The target is a putative tRNA (cytidine(34)-2'-O)-methyltransferase from Deferribacterales, or possibly one domain of it, with the sequence: MTLKVALFEPEIPQNTGNIARLCAGTDVELILIGKLGFSLSDKYLKRAGLDYWEYVTLHKVDTLEQFFSQFPDNIYEYAFLSKFGEKYYTEIPLSDNIITIFGNESSGLPEMIRDRFMDRLYRIPMNDKIRSQNLSNSVAIVLYDILRRNNFGGLF

The starting design is a 76-residue minibinder with the sequence: KLTIIDQNSGGLTTKELYLQAIVNTATATVKVTKKLREEIKKSKDTKEKERNEEKIKRIKERGKKSIPDNTKLALQ

Predicted complex (target, then binder):
């Protein structure tokens, strides 16, 4: 089983750096899609990832079109995290190749994606006191549920 | 040290992006199905062989339909 985390147009370097550390410790690959709200040389990005960036498998794609081209959905199981998902993140199917896709901090995923992939939207259940969960927390929650259901293969 | 193992940039026409999606889907399909066939040859578990054969069938059938359509939609 392979697992990748894709971030659509991430805006906050500290979140991406925290996610990179999470990926480094789990052999999960990181995909950055589209325009970033920060430079890849950003000091807060580097600080959050510390010395672990060398262990991160990082893909950069400039557009959603390039993402779909490089990671075709006959090979990769897409799971989009969105508050509009009718299914919980715990219902993401296990498969040989999983990509979990998260929207940016301010706007989430484009509406076109939500409409096209309605049956692959999953949510993290929460009460109504906050608008959304922090991006790096959301990634950690979803990632470790998938890893748990795969019996933490390769981790100890 | 931040290392990007690949980077795909824009600058392609709509037609080039569509053709790239078709070629990439075909290439990935061949690579993954070849790996699954080698696993079938090496396996002594009949149920594992049957699961891998069904994976190959599913990968090939879906590759003809959904990937070009996803790329076409994203280009609109």
């Amino acid at each position: 089983m392979t697992l990748k985390v894709a971030l659509f147009e991430p805006e906050i370097p500290q979140n991406t750096g925290n996610i990179a550390r999470l990926c480094a410790g789990t052999d999960v690959e990181l995909i950055l899609i589209g325009k970033l709200g920060f430079s890849l040389s950003d000091k807060y990005l580097k600080r959050a990832g510390l010395d672990y960036w060398e262990y991160v498998t990082l893909h950069k794609v400039d557009t959603l079109e390039q993402f779909f081209s490089q990671f075709p959905d006959n090979i990769y199981e897409y799971a989009f995290l969105s508050k509009f998902g009718e299914k919980y993140y715990t219902e993401i199917p296990l498969s040989d190749n999983i990509i979990t896709i998260f929207g940016n901090e301010s706007s989430g995923l484009p509406e076109m994606i939500r409409d096209r992939f309605m049956d692959r939207l999953y949510r993290i259940p929460m009460n109504d006191k906050i608008r959304s969960q922090n991006l790096s927390n959301s990634v950690a929650i979803v990632l470790y549920d998938i890893l748990r259901r795969n019996n933490f293969g390769g981790l100890f | 040290k931040l290392t990007i193992i690949d980077q795909n940039s824009g600058g392609l026409t709509t037609k080039e992006l569509y053709l790239q999606a078709i070629v990439n889907t075909a290439t990935a399909t061949v690579k993954v199905t070849k790996k699954l066939r080698e696993e079938i040859k090496k396996s002594k578990d009949t149920k594992e062989k049957e699961r891998n054969e069904e994976k190959i069938k599913r990968i090939k059938e879906r590759g003809k339909k959904s990937i070009p359509d996803n790329t076409k939609l994203a280009l609109q």

The site runs from a target strand (T57 to V61), across a helix bearing E65, Q66, F68, S69 and Q70, to the loop from P72 to I75, with target E77, D96, R116 and R120 nearby. The binder pairs its N-terminal strand with the target strand and lays its two helices against the rest of the site. All structures and outcomes described here are computational predictions, and none has been checked by experiment.

Trial 1 makes the substitution Q7T in the binder strand, where the glutamine only grazes target K60 and D62. What Q7T produces is essentially unaltered predicted binding, and the starting design is retained. The variant cannot be placed reliably on the target, so there are no threonine contacts to interpret.

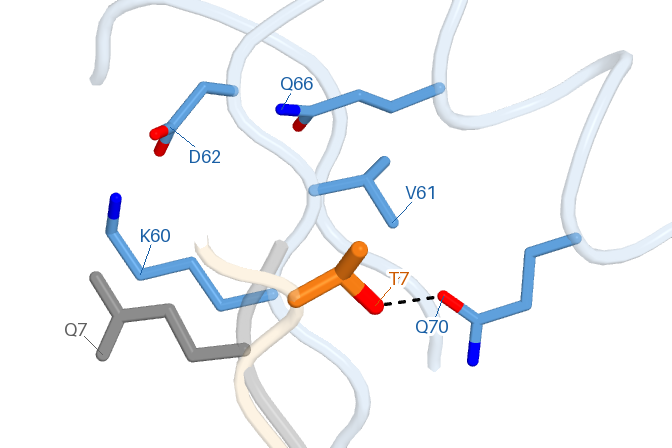
Binder substitution Q7T, with the old side chain in gray, the new one in orange, and target K60, V61, D62, Q66 and Q70 in blue. Each close-up shows one of several predicted models, with close polar atoms joined by dashes; the text goes by what most predictions agree on, which may be fewer bonds.

Trial 2 introduces G63A in the second binder helix, where the glycine makes only marginal contact with target N74. The predicted consequence for complex formation is a large gain, and this variant becomes the best design so far. The alanine rests against target N74. Elsewhere, binder T14 and Y18 reach target E65 and binder N24 adds a hydrogen bond to the backbone of target S69, while binder I67 leaves target P72 and D73 and binder N70 leaves target F68. The added methyl group probably fills a small gap beside the target loop, and alanine may also steady the helix, since it favors helical structure much more than glycine does.

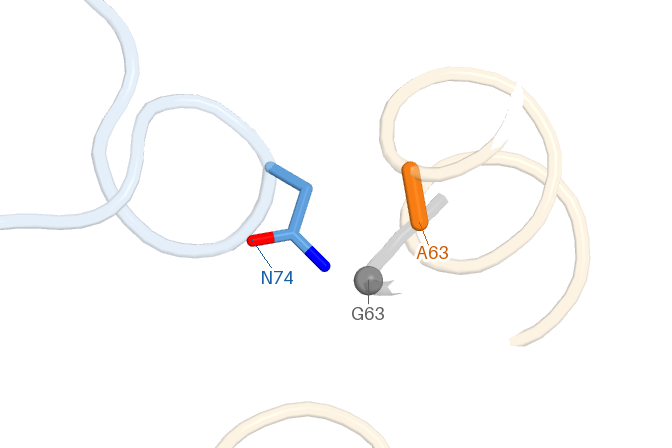
Binder substitution G63A beside target N74.

Trial 3 combines D6T in the strand, Y18P in the first helix and N70L in the second. In the best design so far, binder D6 brushes target K60, Y18 lies against target E65, and N70 hydrogen-bonds to target R116. Owing to these substitutions, the modelled complex weakens greatly, and they are discarded. Each new residue makes only faint contact with the same partner. Binder T14 also loses target E65, although binder Q7 gains a backbone hydrogen bond with target D62. Proline lacks the amide hydrogen needed within a helix and is a plausible cause, but its effect is not isolated.

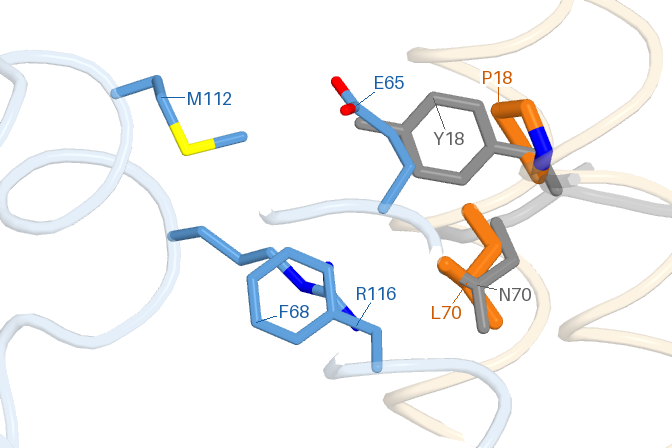
Binder substitutions Y18P and N70L, with target E65, F68, M112 and R116.

Trial 4 pairs T29Q in the first helix with R62D in the second. Binder T29 hydrogen-bonds to target N74, while binder R62 forms a salt bridge with target E77 and lies against target N74 and the like-charged R120. Computed against the best design so far, the pair is strongly negative for binding and is not kept. No dependable bound arrangement emerges. Aspartate would replace the attraction to target E77 with repulsion, and the longer glutamine might miss target N74, so either change could contribute.

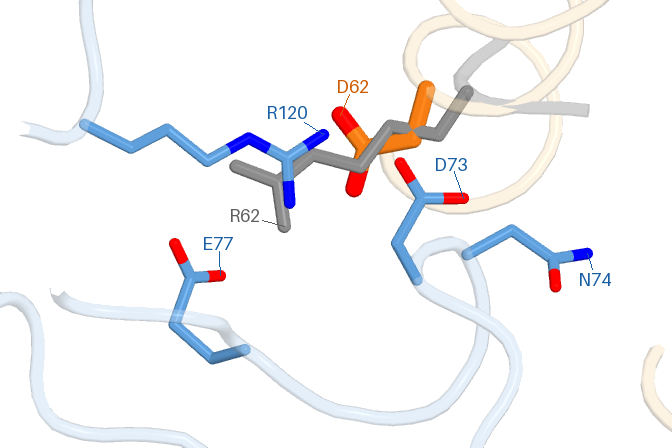
Binder substitution R62D, with the variant superimposed on the earlier design's pose, near target D73, N74, E77 and R120.

Trial 5 tests N8T, R58E and R62L. Binder N8, in the loop after the strand, lightly touches target K60, D62 and Q66, and both arginines form salt bridges from the second helix to target E77. The outcome is a large predicted loss of binding, and the set is dropped. The variant's position on the target is too uncertain to assign contacts. A likely explanation is that target E77 loses both positive partners and faces a new negative charge, though the share of each substitution is unknown.

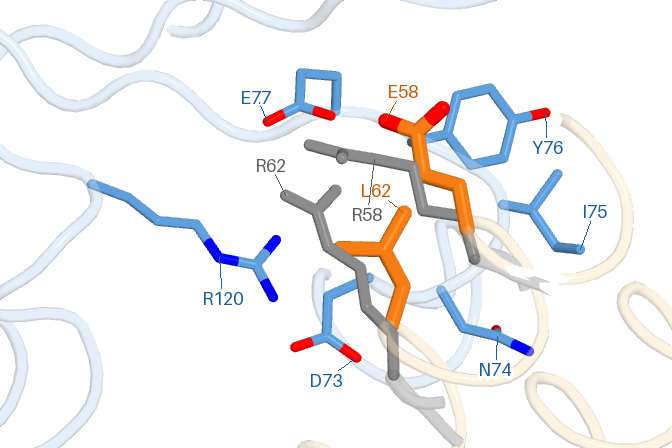
Binder substitutions R62L and R58E, overlaid on the earlier design's pose, with target D73, N74, I75, Y76, E77 and R120.

Trial 6 makes Y18R alone, replacing the binder tyrosine that lies against target E65. The variant is predicted to bind less strongly than the best design so far, and the tyrosine stays. The arginine preserves the contact with target E65 and adds a salt bridge to it, so the contacts do not explain the loss. In general, a surface ion pair need not repay the cost of ordering a flexible side chain and stripping water from both charges.

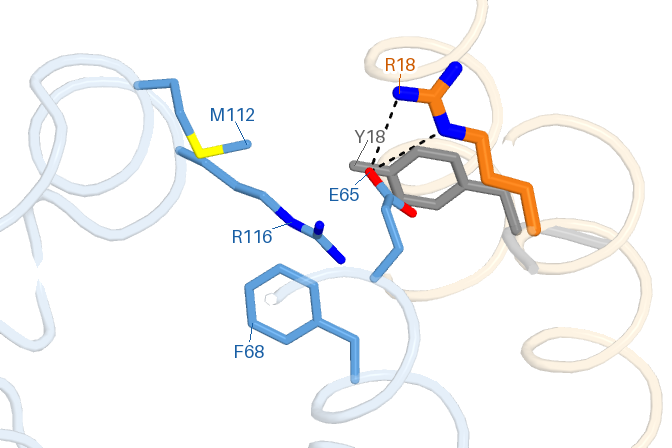
Binder substitution Y18R, with target E65, F68, M112 and R116.

Trial 7 returns to Q7T, now in the design carrying G63A, where binder Q7 just reaches target K60. The substitution produces about the same computed binding and is not adopted. The threonine forms a backbone hydrogen bond with target K60, sits against target Q66 and Q70, and hydrogen-bonds to the latter. A β-branched residue generally suits a strand, but here the added contacts bring no clear advantage.

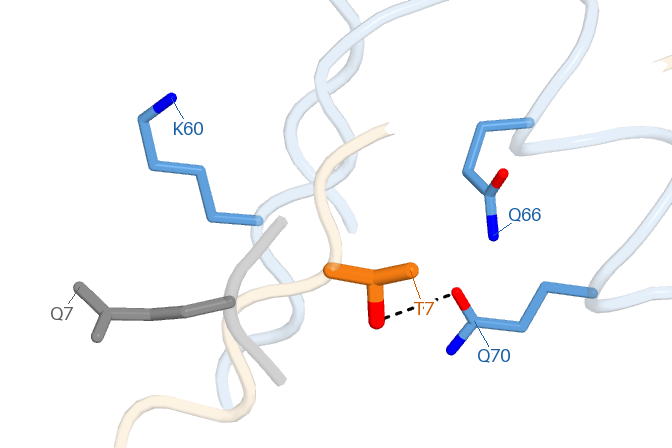
Binder substitution Q7T near target K60, Q66 and Q70.

Trial 8 combines Y18M with D69L. Binder Y18 rests on target E65, and binder D69, in the second helix, skims target R116. The consequence for the modelled complex is a large loss, and neither substitution is kept. The leucine settles against target R116, but the methionine finds no lasting contact with the target. Removing the aromatic ring, removing a negative charge near the target arginine, or both may be responsible.

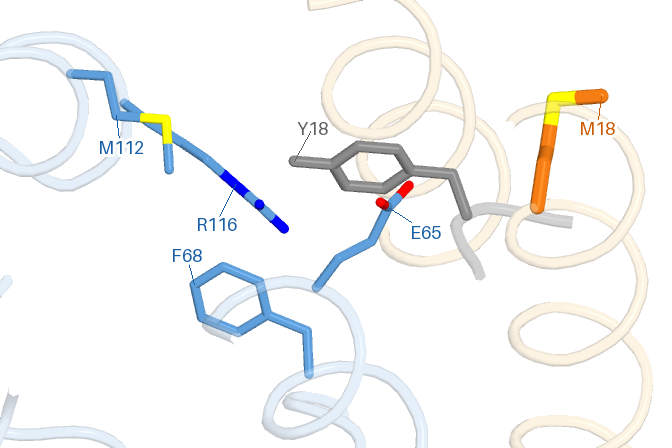
Binder substitution Y18M, with target E65, F68, M112 and R116.

Trial 9 introduces A21Y in the first helix, where the alanine sits against target S69. Owing to A21Y, the complex is predicted to weaken sharply, and the alanine is retained. The variant has no well-defined placement on the target. The binder and target helices probably approach too closely here to accommodate a tyrosine ring.

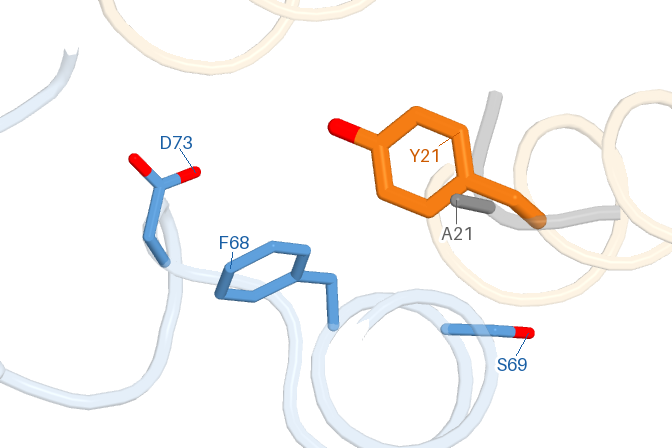
Binder substitution A21Y, with target F68, S69 and D73.

Trial 10 tests N8T by itself, at the loop position that lightly touches target K60, D62 and Q66. Relative to the best design so far, the computed result is flat for binding, and the substitution is left out. The threonine lies against target D62 and makes a backbone hydrogen bond to target Q66. Its neutrality suggests that the loss in trial 5 comes from replacing one or both arginines.

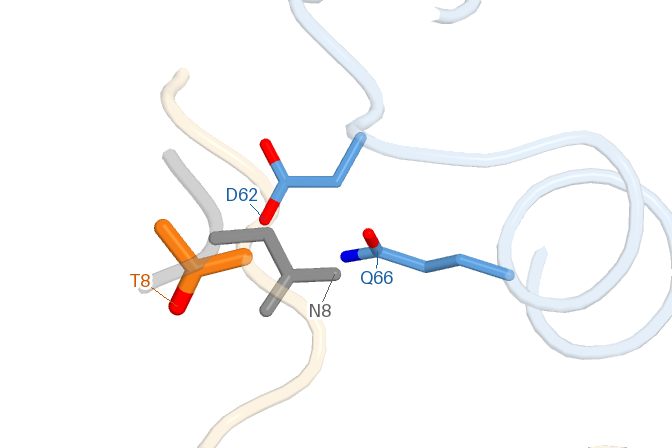
Binder substitution N8T beside target D62 and Q66.

Trial 11 makes A63T, replacing the binder alanine that rests against target N74. The outcome is a large loss of predicted binding, so A63 remains. The threonine hydrogen-bonds to target N74, binder T25 also engages that residue, and binder I4 meets target L58. However, the backbone hydrogen bond from binder I59 to target N74 disappears. Taken with trial 2, this suggests a space that fits a methyl group, where a larger, branched side chain disturbs the seating of the target asparagine and suits the helix less well.

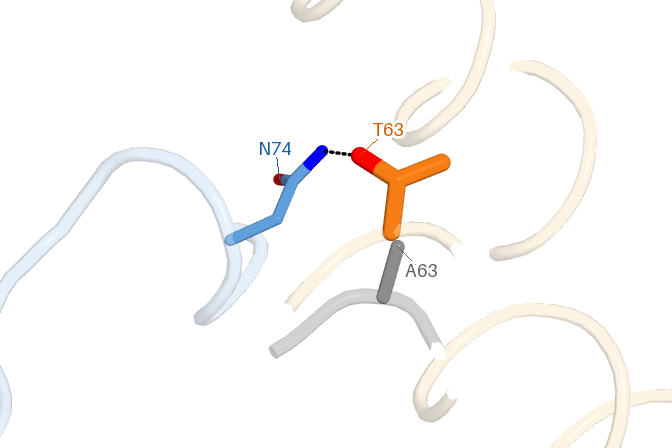
Binder substitution A63T beside target N74.

Trial 12 combines D6T, Y18L and N24S. Binder D6 brushes target K60, Y18 lies against target E65, and N24, in the first helix, hydrogen-bonds to both the backbone and side chain of target S69. In the prediction, this variant seems to bind less strongly than the best design so far, and it is set aside. Binder T6 remains peripheral, L18 still contacts target E65, and S24 touches target S69 but keeps only the hydrogen bond to its backbone. Binder Q7 gains a backbone hydrogen bond with target D62, and binder A21 reaches target F68. The shorter reach of serine or the missing ring at position 18 could account for the decline.

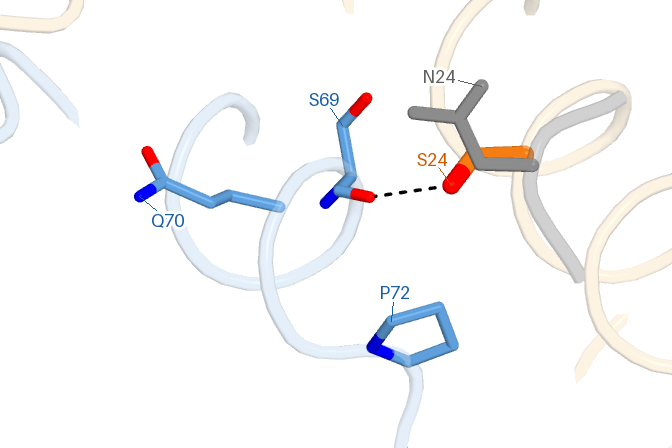
Binder substitution N24S, with target S69, Q70 and P72.

Trial 13 pairs N8R with N70L. Binder N8 is at the margin of target K60, D62 and Q66, and binder N70 hydrogen-bonds to target R116. What the pair produces is tighter predicted binding, and both substitutions join G63A in the best design so far. The arginine only grazes target D62 and Q66, while the leucine lies along target R116. As in trial 12, binder Q7 pairs with the backbone of target D62 and binder A21 meets target F68, so those contacts alone do not explain the gain. A positive charge near target D62 may help, as may nonpolar contact with the aliphatic stem of target R116, but the two effects cannot be separated.

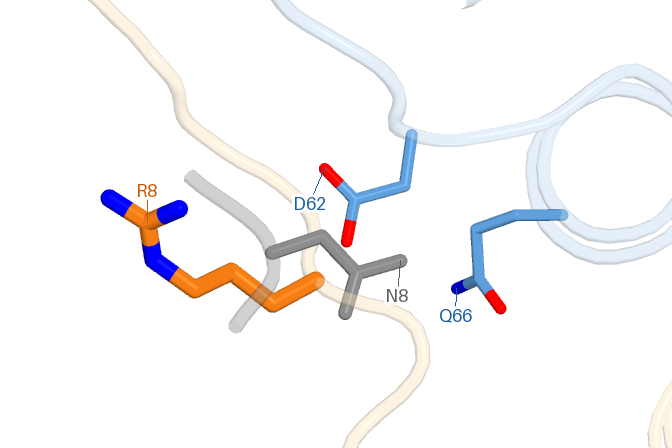
Binder substitution N8R beside target D62 and Q66.

Trial 14 tests Y18R with P68K. Binder Y18 now contacts target E65 and F68 and hydrogen-bonds to the glutamate, whereas binder P68, in the second helix, has no persistent target contact. The pair makes no real difference to predicted complex formation and is not carried forward. The arginine again lies against target E65 and forms a salt bridge with it, the lysine finds no steady partner, and binder A21 loses target F68. Because Y18R alone is unfavorable in trial 6, removing a helical proline may offset its cost, although the background also differs.

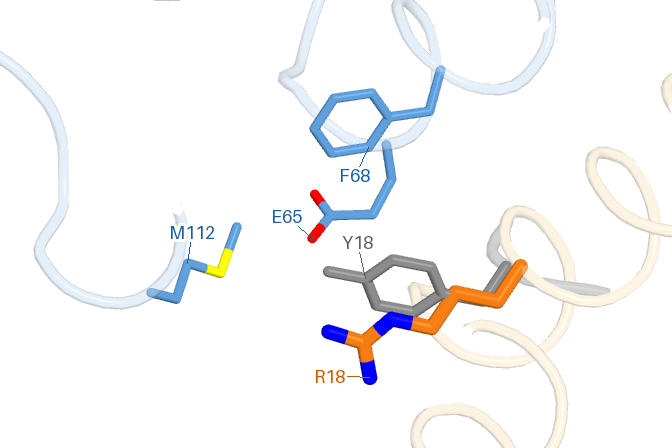
Binder substitution Y18R, with target E65, F68 and M112.

Trial 15 combines S9K, A21F and L73Y. Binder S9, in the loop, makes a backbone hydrogen bond to target D62, A21 sits against target F68 and S69, and L73, in the second helix, touches target M112. With these substitutions the modelled complex becomes far weaker, and all are discarded. The backbone hydrogen bond at position 9 shifts to target Q66, the phenylalanine keeps the alanine's partners, and the tyrosine contacts target E65 as well as M112. Binder T25 gains target P72, but binder Q7 loses target V61 and its backbone pairing with target D62, and binder T14 loses target E65. A ring at position 21 may push the binder out of place, which would agree with trial 9, though the other substitutions could contribute.

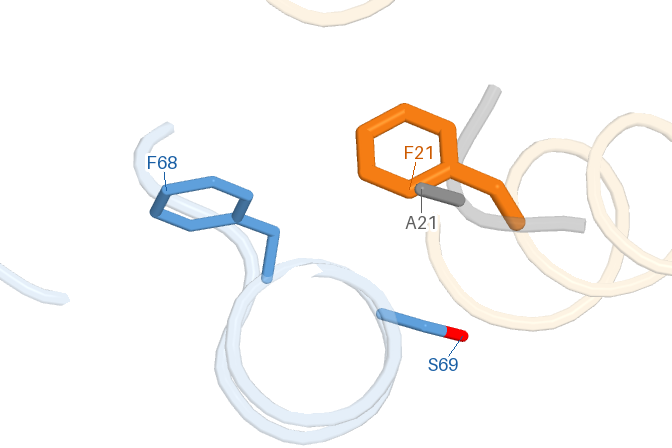
Binder substitution A21F beside target F68 and S69.

Trial 16 combines Q7T, A21T and P68K. Binder Q7 now pairs with the backbone of target K60 and D62 and touches target V61 and Q70. Binder A21 rests on target F68 and S69, and binder P68 has no steady partner. Computed against the best design so far, the result is positive for binding, and all three substitutions are kept. Binder T7 preserves the backbone pairing, lies against target Q66 and Q70, and hydrogen-bonds to the latter. Binder T21 contacts target S69, and K68 still finds no lasting contact. Binder L73 takes over from L70 against target R116, and binder T14 loses target E65. Q7T alone is neutral in earlier backgrounds, so the gain may reflect a modestly larger residue at position 21, a more regular second helix, or the combination.

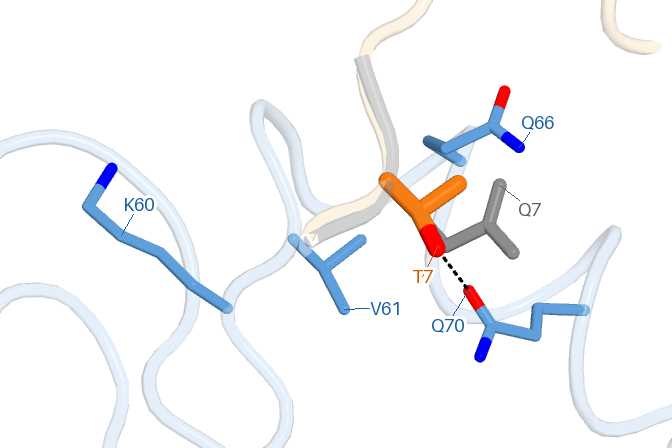
Binder substitution Q7T, with target K60, V61, Q66 and Q70.

The best design overall is that of trial 16, carrying Q7T, N8R, A21T, G63A, P68K and N70L. It is predicted to bind far better than the starting design, and its interface is modelled with confidence. Its sequence is: KLTIIDTRSGGLTTKELYLQTIVNTATATVKVTKKLREEIKKSKDTKEKERNEEKIKRIKERAKKSIKDLTKLALQ

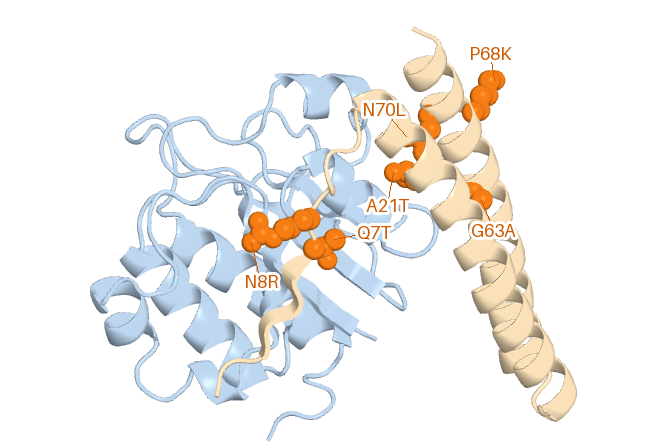
The whole final complex, with the target in pale blue, the binder in pale orange, and side chains that differ from the starting design as orange spheres.

For this target, the predictions favor a binder strand whose positions 3, 5 and 7 pair with the backbone of target L58, K60 and D62, with binder L2 against target W53, V56 and L58. Position 7 accepts glutamine or threonine, and position 8 accepts asparagine, threonine or arginine. Along the target helix, they favor tyrosine at binder position 18 against target E65, and a compact alanine or threonine at 21 and a hydrogen-bonding asparagine at 24 against target S69. The clearest preference is for alanine at binder position 63, which surrounds target N74 together with binder T29, I59 and R62. Nonpolar binder A28, V32 and I59 cover target I75, while positive side chains at binder positions 62 and 55 meet target E77 and D96. Leucines at binder positions 70 and 73 near target R116, and lysine in place of proline at 68, are supported only by combined substitutions.

The predictions disfavor glycine or threonine at binder position 63 and aromatic rings at 21. With less certainty, since the changes come in groups, they also disfavor proline or aliphatic residues at 18 and removal of the arginines facing target E77. An added salt bridge or hydrogen bond does not by itself improve predicted binding, and where the binder helices meet the target closely, side-chain size appears to matter more.